# Designing a minibinder for Fusarium pathogenesis-related protein 5

How does a small protein grip a surface that mixes acidic side chains, small polar groups and exposed aromatic rings? Burying a polar group costs it its water, so a binder must supply a new partner while still fitting the shape. This is the problem posed by our site on pathogenesis-related protein 5 from Fusarium.

Target sequence: MPVNTITFTLKNQCSSEVIWPAIQGSLEINGNTINDPIPAGLALNPFKSFTTAPFPVPWSGRIWARQHCKGDGTNCRVGDCGASSCWGKSTKAVTLFEVTAEPEKLWYNLSLVDGYTTGISVVPDKKGCKTLTCDVPPFLGGHDPSNTLCPATNLKLSNPEQPFKSLDQVDGCLSDCSLYGTDEYCCQNAWNDPNKCPASSAWFKEACPDAYSYPYDDTAVNTCELSDITIVFSCKKK

Starting binder, 79 residues: RFRSFSAMMRQAEKELEDSDDDDSAWVAARVPPDIYLLMNKDGRMLLFSSKDDLISFVESDDFPGSSSRADSLLDKLRR

In silico complex, binder last:
Amino acid sequence: MPVNTITFTLKNQCSSEVIWPAIQGSLEINGNTINDPIPAGLALNPFKSFTTAPFPVPWSGRIWARQHCKGDGTNCRVGDCGASSCWGKSTKAVTLFEVTAEPEKLWYNLSLVDGYTTGISVVPDKKGCKTLTCDVPPFLGGHDPSNTLCPATNLKLSNPEQPFKSLDQVDGCLSDCSLYGTDEYCCQNAWNDPNKCPASSAWFKEACPDAYSYPYDDTAVNTCELSDITIVFSCKKK
Amino acid sequence: RFRSFSAMMRQAEKELEDSDDDDSAWVAARVPPDIYLLMNKDGRMLLFSSKDDLISFVESDDFPGSSSRADSLLDKLRR
């Protein structure tokens, strides 16, 4: 008998783009399978929302947006997981909401450790829970070029074989971990030590102070009592 | 200090790729707060609310991996 549950409300605040939200996380609690709370291939038109049915706690997982997909949420240029449902699957570098929900406690953060694609704002229902923001920052094709924070080396282009000419070609900004893949940038193996692994991808922390910019950037972690959560996606302006 | 969920997943995936035991490979990862995830190459992810609960599961008949994988996991968890 579940005593505590959680819901997520997923909202597309992009004014001109469809998104396909995705969720991945723990598949079992006490031997019982947890089904994907998002319908396979769910598409959210601009300004539309979807609220999951309550599902049991404890649960740990990640939420992101897929972009530029076929209508069934497959073959996405951004955030693809190889299927209509991302349940039990993974993706490449995207902006992530990450959460562990326990019966009386919520642990949550935004993460750019892999990269940035859509903006995400996190709005818990409970008063004591901090709203986290990493909206569409100007580093991905903002109207003011002086606010472009993503290094040219880290730009993720929709077609990397074509010369970069305009921000319309930009799908995201890679972290140094994703771009270079070294144990030091990714805080792996010998660098898996919070006192040894240096900060990286500093432009992410400048743009989104609420978000992890590198693996041990744990000032990004927030806790509060268990709460339903609204996740708001935003897109770069064209 | 809390390592990000993404970094834990990346490290777990790397350990699974490096495993010599393709059919029975399982790795454990700790995520904030002290939740443990037990993962395999197929994307199966089991959640345990404590280290002790994970140890009990790995010792049980319900553990789906090989006994050599179980022994390896237990050695790491008991340090």

All structures and binding outcomes here are computed, not measured. Each round makes a mutation in the binder and compares it with the template, the best design so far.

## Round 1: R1E

Does R1E do anything to binding?

Result: Yes, it is predicted to weaken it. Binder R1, in the N-terminal loop, forms a salt bridge with target D218, hydrogen-bonds to the Y216 backbone and rests against P194. Glutamate only grazes P194, and binder F2 loses target W107. An acid is probably unwelcome beside D218.

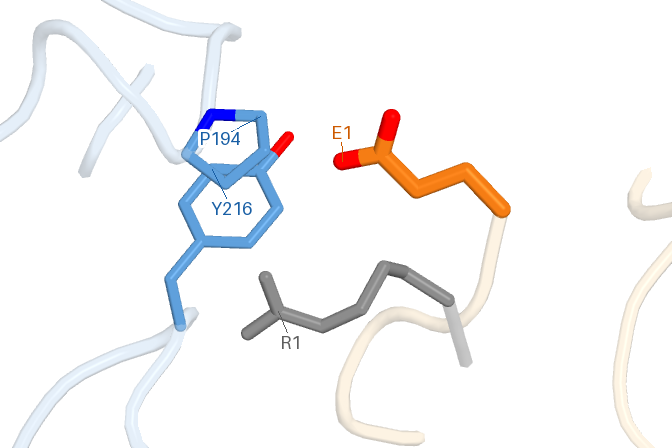
R1E near target P194 and Y216, with the old binder laid onto the new pose, the old side chain gray, the new one orange and target residues blue. The close-ups each come from a single predicted structure, whose polar contacts are dashed; a bond that most other predictions lack is treated as absent in the text.

## Round 2: F2D

Is F2D an improvement on the template?

Result: No, it is a large predicted step backward. Binder F2 lies against target W107 while its backbone hydrogen-bonds to Y212 and D218. With aspartate, the binder cannot be placed reliably. Trading a ring for a negative charge near D218 is the likely cause.

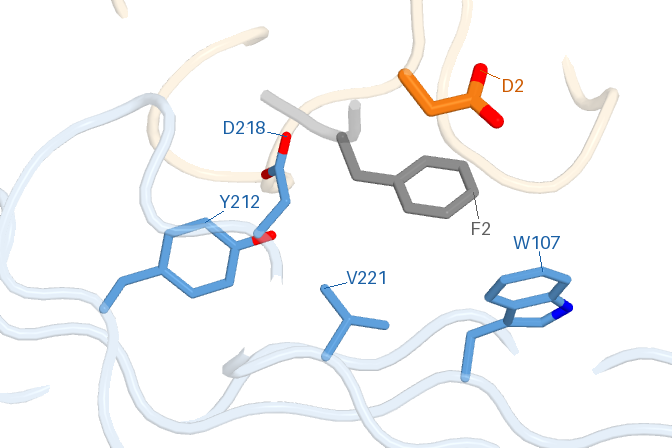
F2D with target W107, Y212, D218 and V221.

## Round 3: I35T

Would you regret ordering I35T?

Result: Probably; predicted binding gets worse. Binder loop residue I35 leans on target E102, whereas the smaller threonine merely brushes T100 and E102. Elsewhere, binder A7 gains a hydrogen bond, but F2 and S6 lose contacts. Nonpolar bulk seems useful here.

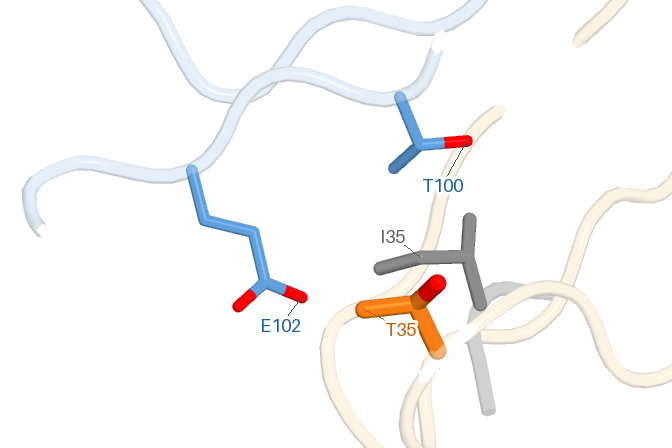
I35T with target T100 and E102.

## Round 4: P33I

Does P33I make the binder less sticky?

Result: Yes, less sticky in the prediction. Binder P33 sits against target W107, and isoleucine reaches T100 and E102 as well. The added contacts do not explain the loss; perhaps the loop benefits from proline's rigidity.

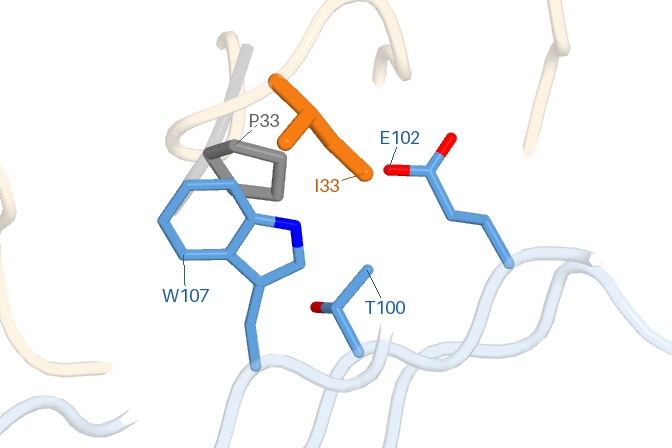
P33I with target T100, E102 and W107.

## Round 5: F5H

Could F5H boost affinity?

Result: No, modelled affinity falls. Binder F5, in the first helix, covers target S60, G61, R62 and E98. Histidine adds hydrogen bonds to S60 and the G61 backbone but lets go of R62, and binder A7 leaves target P215. This patch appears to prefer the larger, nonpolar ring.

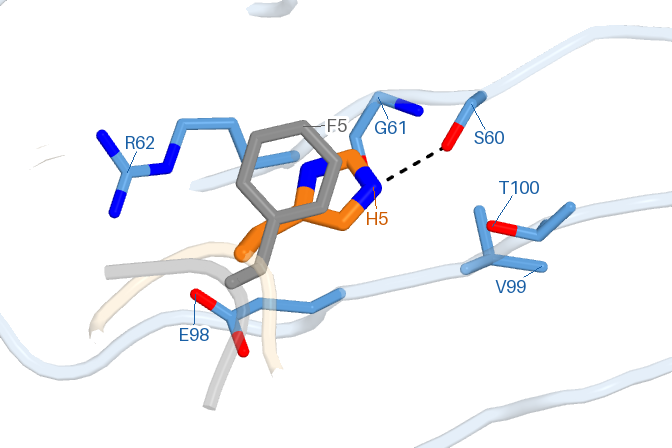
F5H with target S60, G61, R62 and E98.

## Round 6: S6G

Does S6G change binding at all?

Result: Yes, it is expected to weaken it. Binder S6 hydrogen-bonds to target E98 through both backbone and hydroxyl, and touches V113. Glycine keeps only the backbone bond, and its flexibility may also loosen the helix.

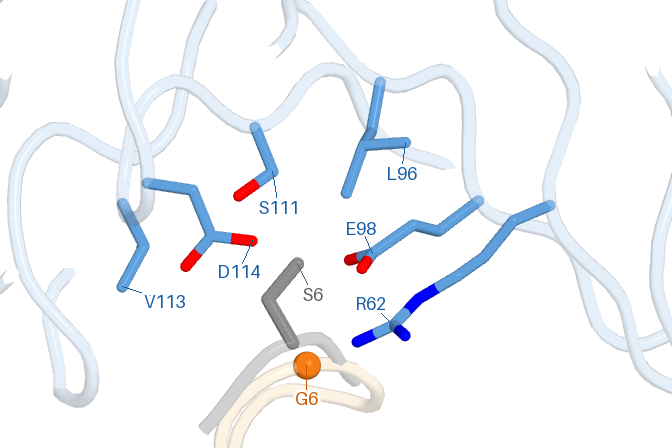
S6G with target E98, S111 and V113.

## Round 7: P32T

Does P32T improve on the template?

Result: Yes, it is a predicted improvement and becomes the template. Binder loop residue P32 hardly reaches target T100. Threonine nestles against T100, E102 and W107 and hydrogen-bonds to E102, which proline cannot do. That apparently outweighs binder D34 now lying near the like-charged E102.

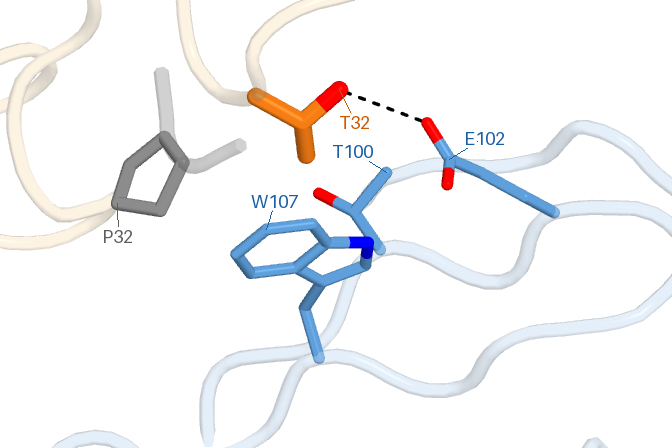
P32T with target T100, E102 and W107.

## Round 8: Q11N

Is Q11N an order you would regret?

Result: Not really; predicted binding is about the same, so the template stays. Binder Q11, in the first helix, only skims target Q188 and N192 here, and the shorter amide does likewise.

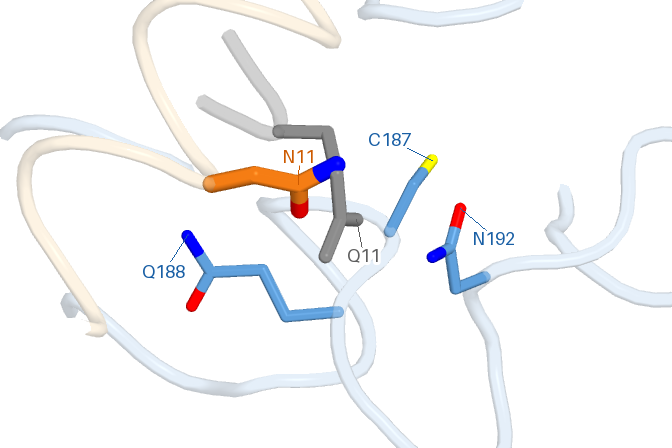
Q11N with target Q188 and N192.

## Round 9: T32G

With T32G, does the binder lose stickiness?

Result: Yes, it is predicted to be far less sticky. Glycine gives up binder T32's contacts with target T100, E102 and W107, and binder L37 slips off target S60. New backbone bonds near the binder's N-terminus do not compensate. Since threonine beats both proline and glycine, its side chain is probably what counts.

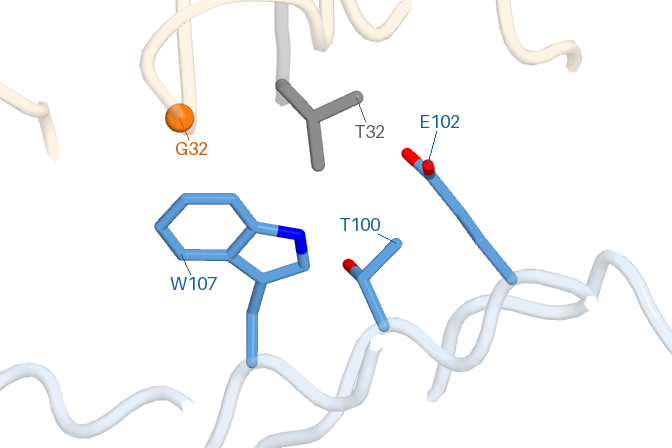
T32G with target T100, E102 and W107.

## Round 10: R44Q

Might R44Q raise affinity?

Result: No, computed affinity stays level, and the template is kept. At this position in the binder's third strand, arginine and glutamine both rest on target L27. That contact seems to need no charge.

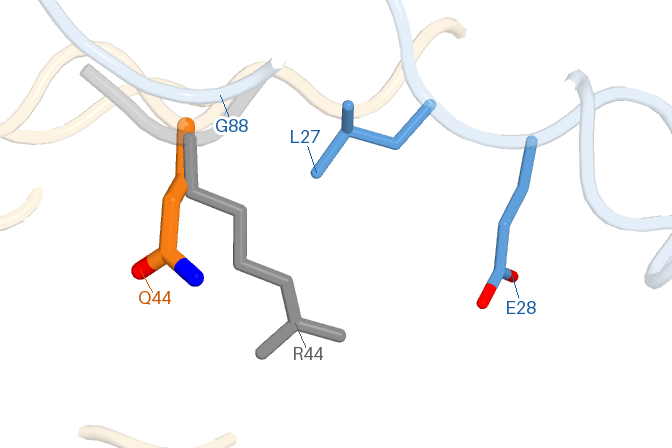
R44Q with target L27, E28 and G88.

## Round 11: G43T

Does G43T affect binding?

Result: Not really; it is predicted to be neutral and is not kept. Binder G43, in the same strand, makes a backbone hydrogen bond to target Q24. Threonine instead bonds to the G88 backbone and touches K89, while binder R44 pairs with target E28. The exchange looks about even.

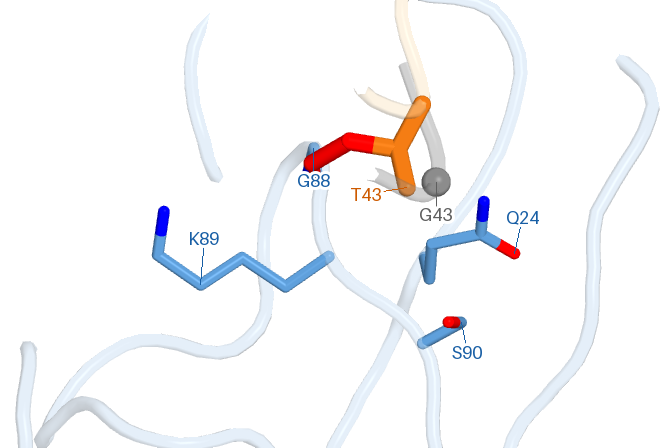
G43T with target Q24, G88 and K89.

## Round 12: G43M

Is G43M better than the template?

Result: No, the prediction is roughly equal, so glycine stays. Methionine also trades the bond to target Q24 for contact with K89. This position appears to have room for quite different side chains without rewarding them.

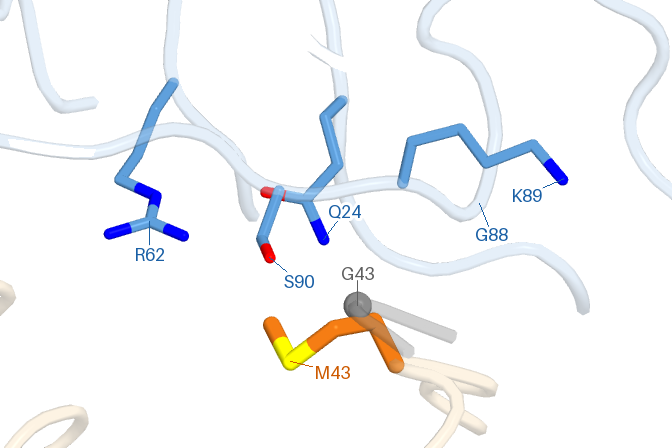
G43M with target Q24 and K89.

## Round 13: R10L

Would ordering R10L be cause for regret?

Result: Not really; modelled binding is essentially unchanged, as is the template. Binder R10, in the first helix, touches target V113 and C177 and forms a salt bridge with D114. Leucine loses the bridge, keeps the other contacts and adds P215. Nonpolar contact may offset the lost charge pair.

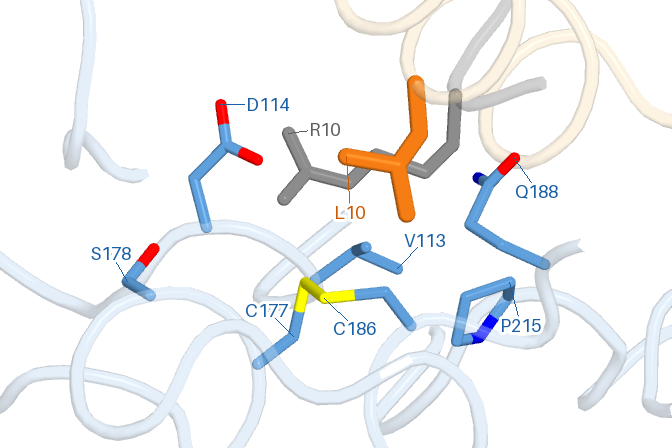
R10L with target V113, D114, C177 and P215.

## Round 14: M45V

Is the binder less sticky with M45V?

Result: No, it is predicted to be equally sticky, and methionine stays. In the binder's third strand, M45 contacts target Q24 and G25, while valine contacts G25 and S26. Both keep a backbone hydrogen bond with L27, which may matter more than the side chain.

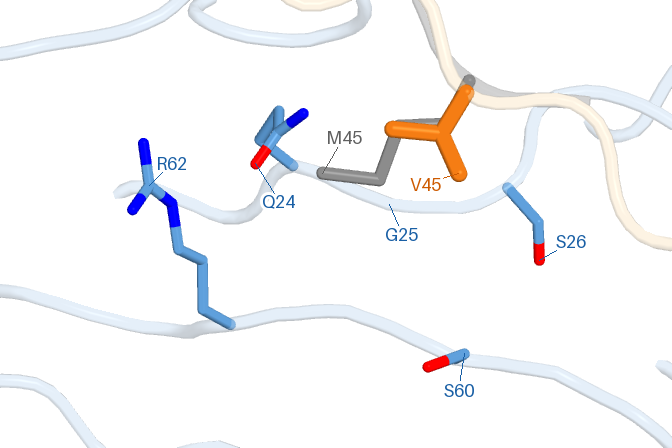
M45V with target Q24, G25 and S26.

## Round 15: M9L

Could M9L strengthen the binder's hold?

Result: Yes, predicted binding rises greatly, and this becomes the template. Binder M9, in the first helix, just grazes target R62, and leucine only grazes Q24 and R62, so direct contacts do not explain the gain. Binder R1 and F2 gain hydrogen bonds to target Y216 and Y212, though S6 and G43 lose bonds. Leucine may help seat the helix.

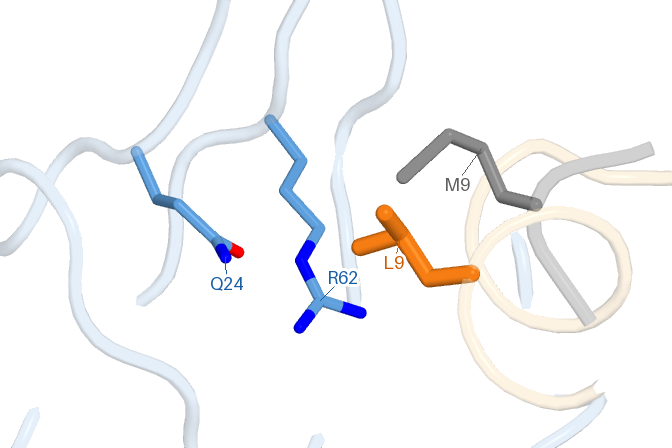
M9L with target Q24 and R62.

## Round 16: L47F

Does L47F make any difference to binding?

Result: Yes, it is predicted to weaken it greatly. Binder L47, in the third strand, fits against target S26, P58 and W59, with a backbone bond to E28. Phenylalanine keeps these and adds I29 and S60. The contacts offer no explanation, though the ring may be too bulky to sit comfortably.

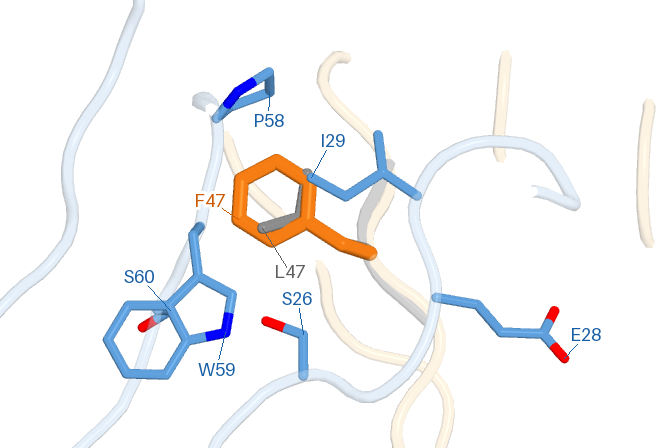
L47F with target S26, I29, P58, W59 and S60.

## Round 17: Q11S

Is Q11S a step forward from the template?

Result: No, it is a predicted step backward. In this template, binder Q11 hydrogen-bonds to target Q188 and N189, whereas serine scarcely reaches Q188. Asparagine was tolerated when Q11 was only loosely engaged, so the difference could reflect the lost amide or the changed template.

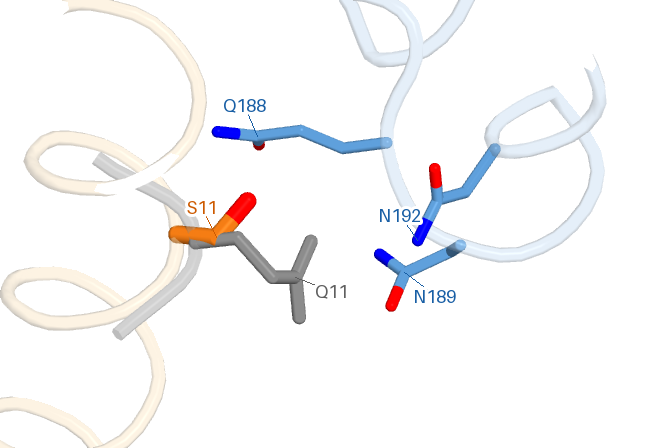
Q11S with target Q188, N189 and N192.

## Round 18: K14T

Would you be sorry to have ordered K14T?

Result: Probably; computed binding gets worse. Binder K14 reaches from the first helix to form a salt bridge with target D183 and touch N189. Threonine makes no lasting contact, and binder F5 and S6 lose their backbone bonds to target E98. Length and positive charge both plausibly help.

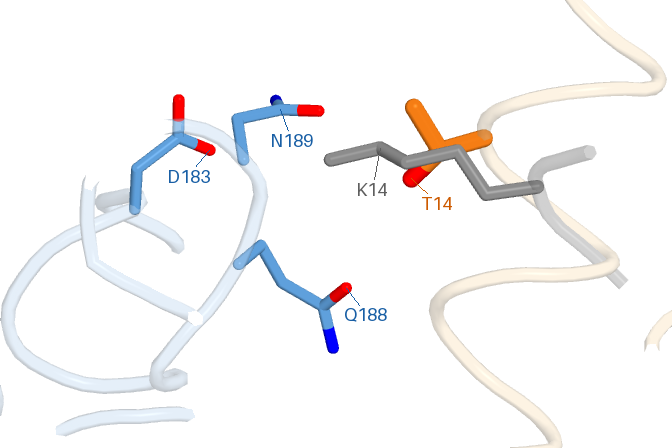
K14T with target D183, Q188 and N189.

## The final design

The best design carries P32T and M9L. It is predicted to bind far better than the starting binder, with a confidently modelled interface.

Final sequence: RFRSFSAMLRQAEKELEDSDDDDSAWVAARVTPDIYLLMNKDGRMLLFSSKDDLISFVESDDFPGSSSRADSLLDKLRR

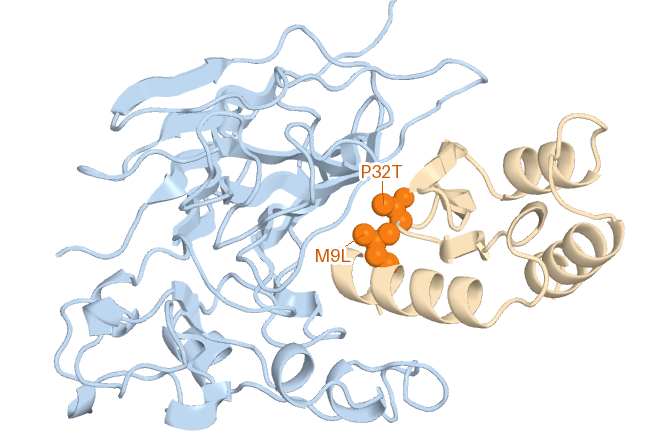
The final complex, with the target pale blue, the binder pale orange and the side chains that differ from the start as orange spheres.

## What this target wants

At the binder's N-terminus, the predictions favor R1 beside target D218, aromatic F2 against W107, and F5 over the S60–R62 stretch. Along the helix, they favor S6 near target E98, leucine at position 9, an amide at 11, and the long, positive K14 facing target D183.

Against target T100, E102 and W107, they favor a binder loop with hydrogen-bonding T32, rigid P33 and nonpolar I35. The binder's third strand pairs with the backbone of target L27 and E28, and does better with leucine than phenylalanine at 47. Binder positions 10, 43, 44 and 45 tolerate the substitutions tried.

The predictions argue against acids at binder positions 1 and 2, glycine at 6 or 32, histidine at 5, and short polar residues at 11, 14 or 35, with asparagine at 11 the exception. Extra contacts alone are a poor guide, since P33I and L47F both touch more of the target yet are predicted to bind less well.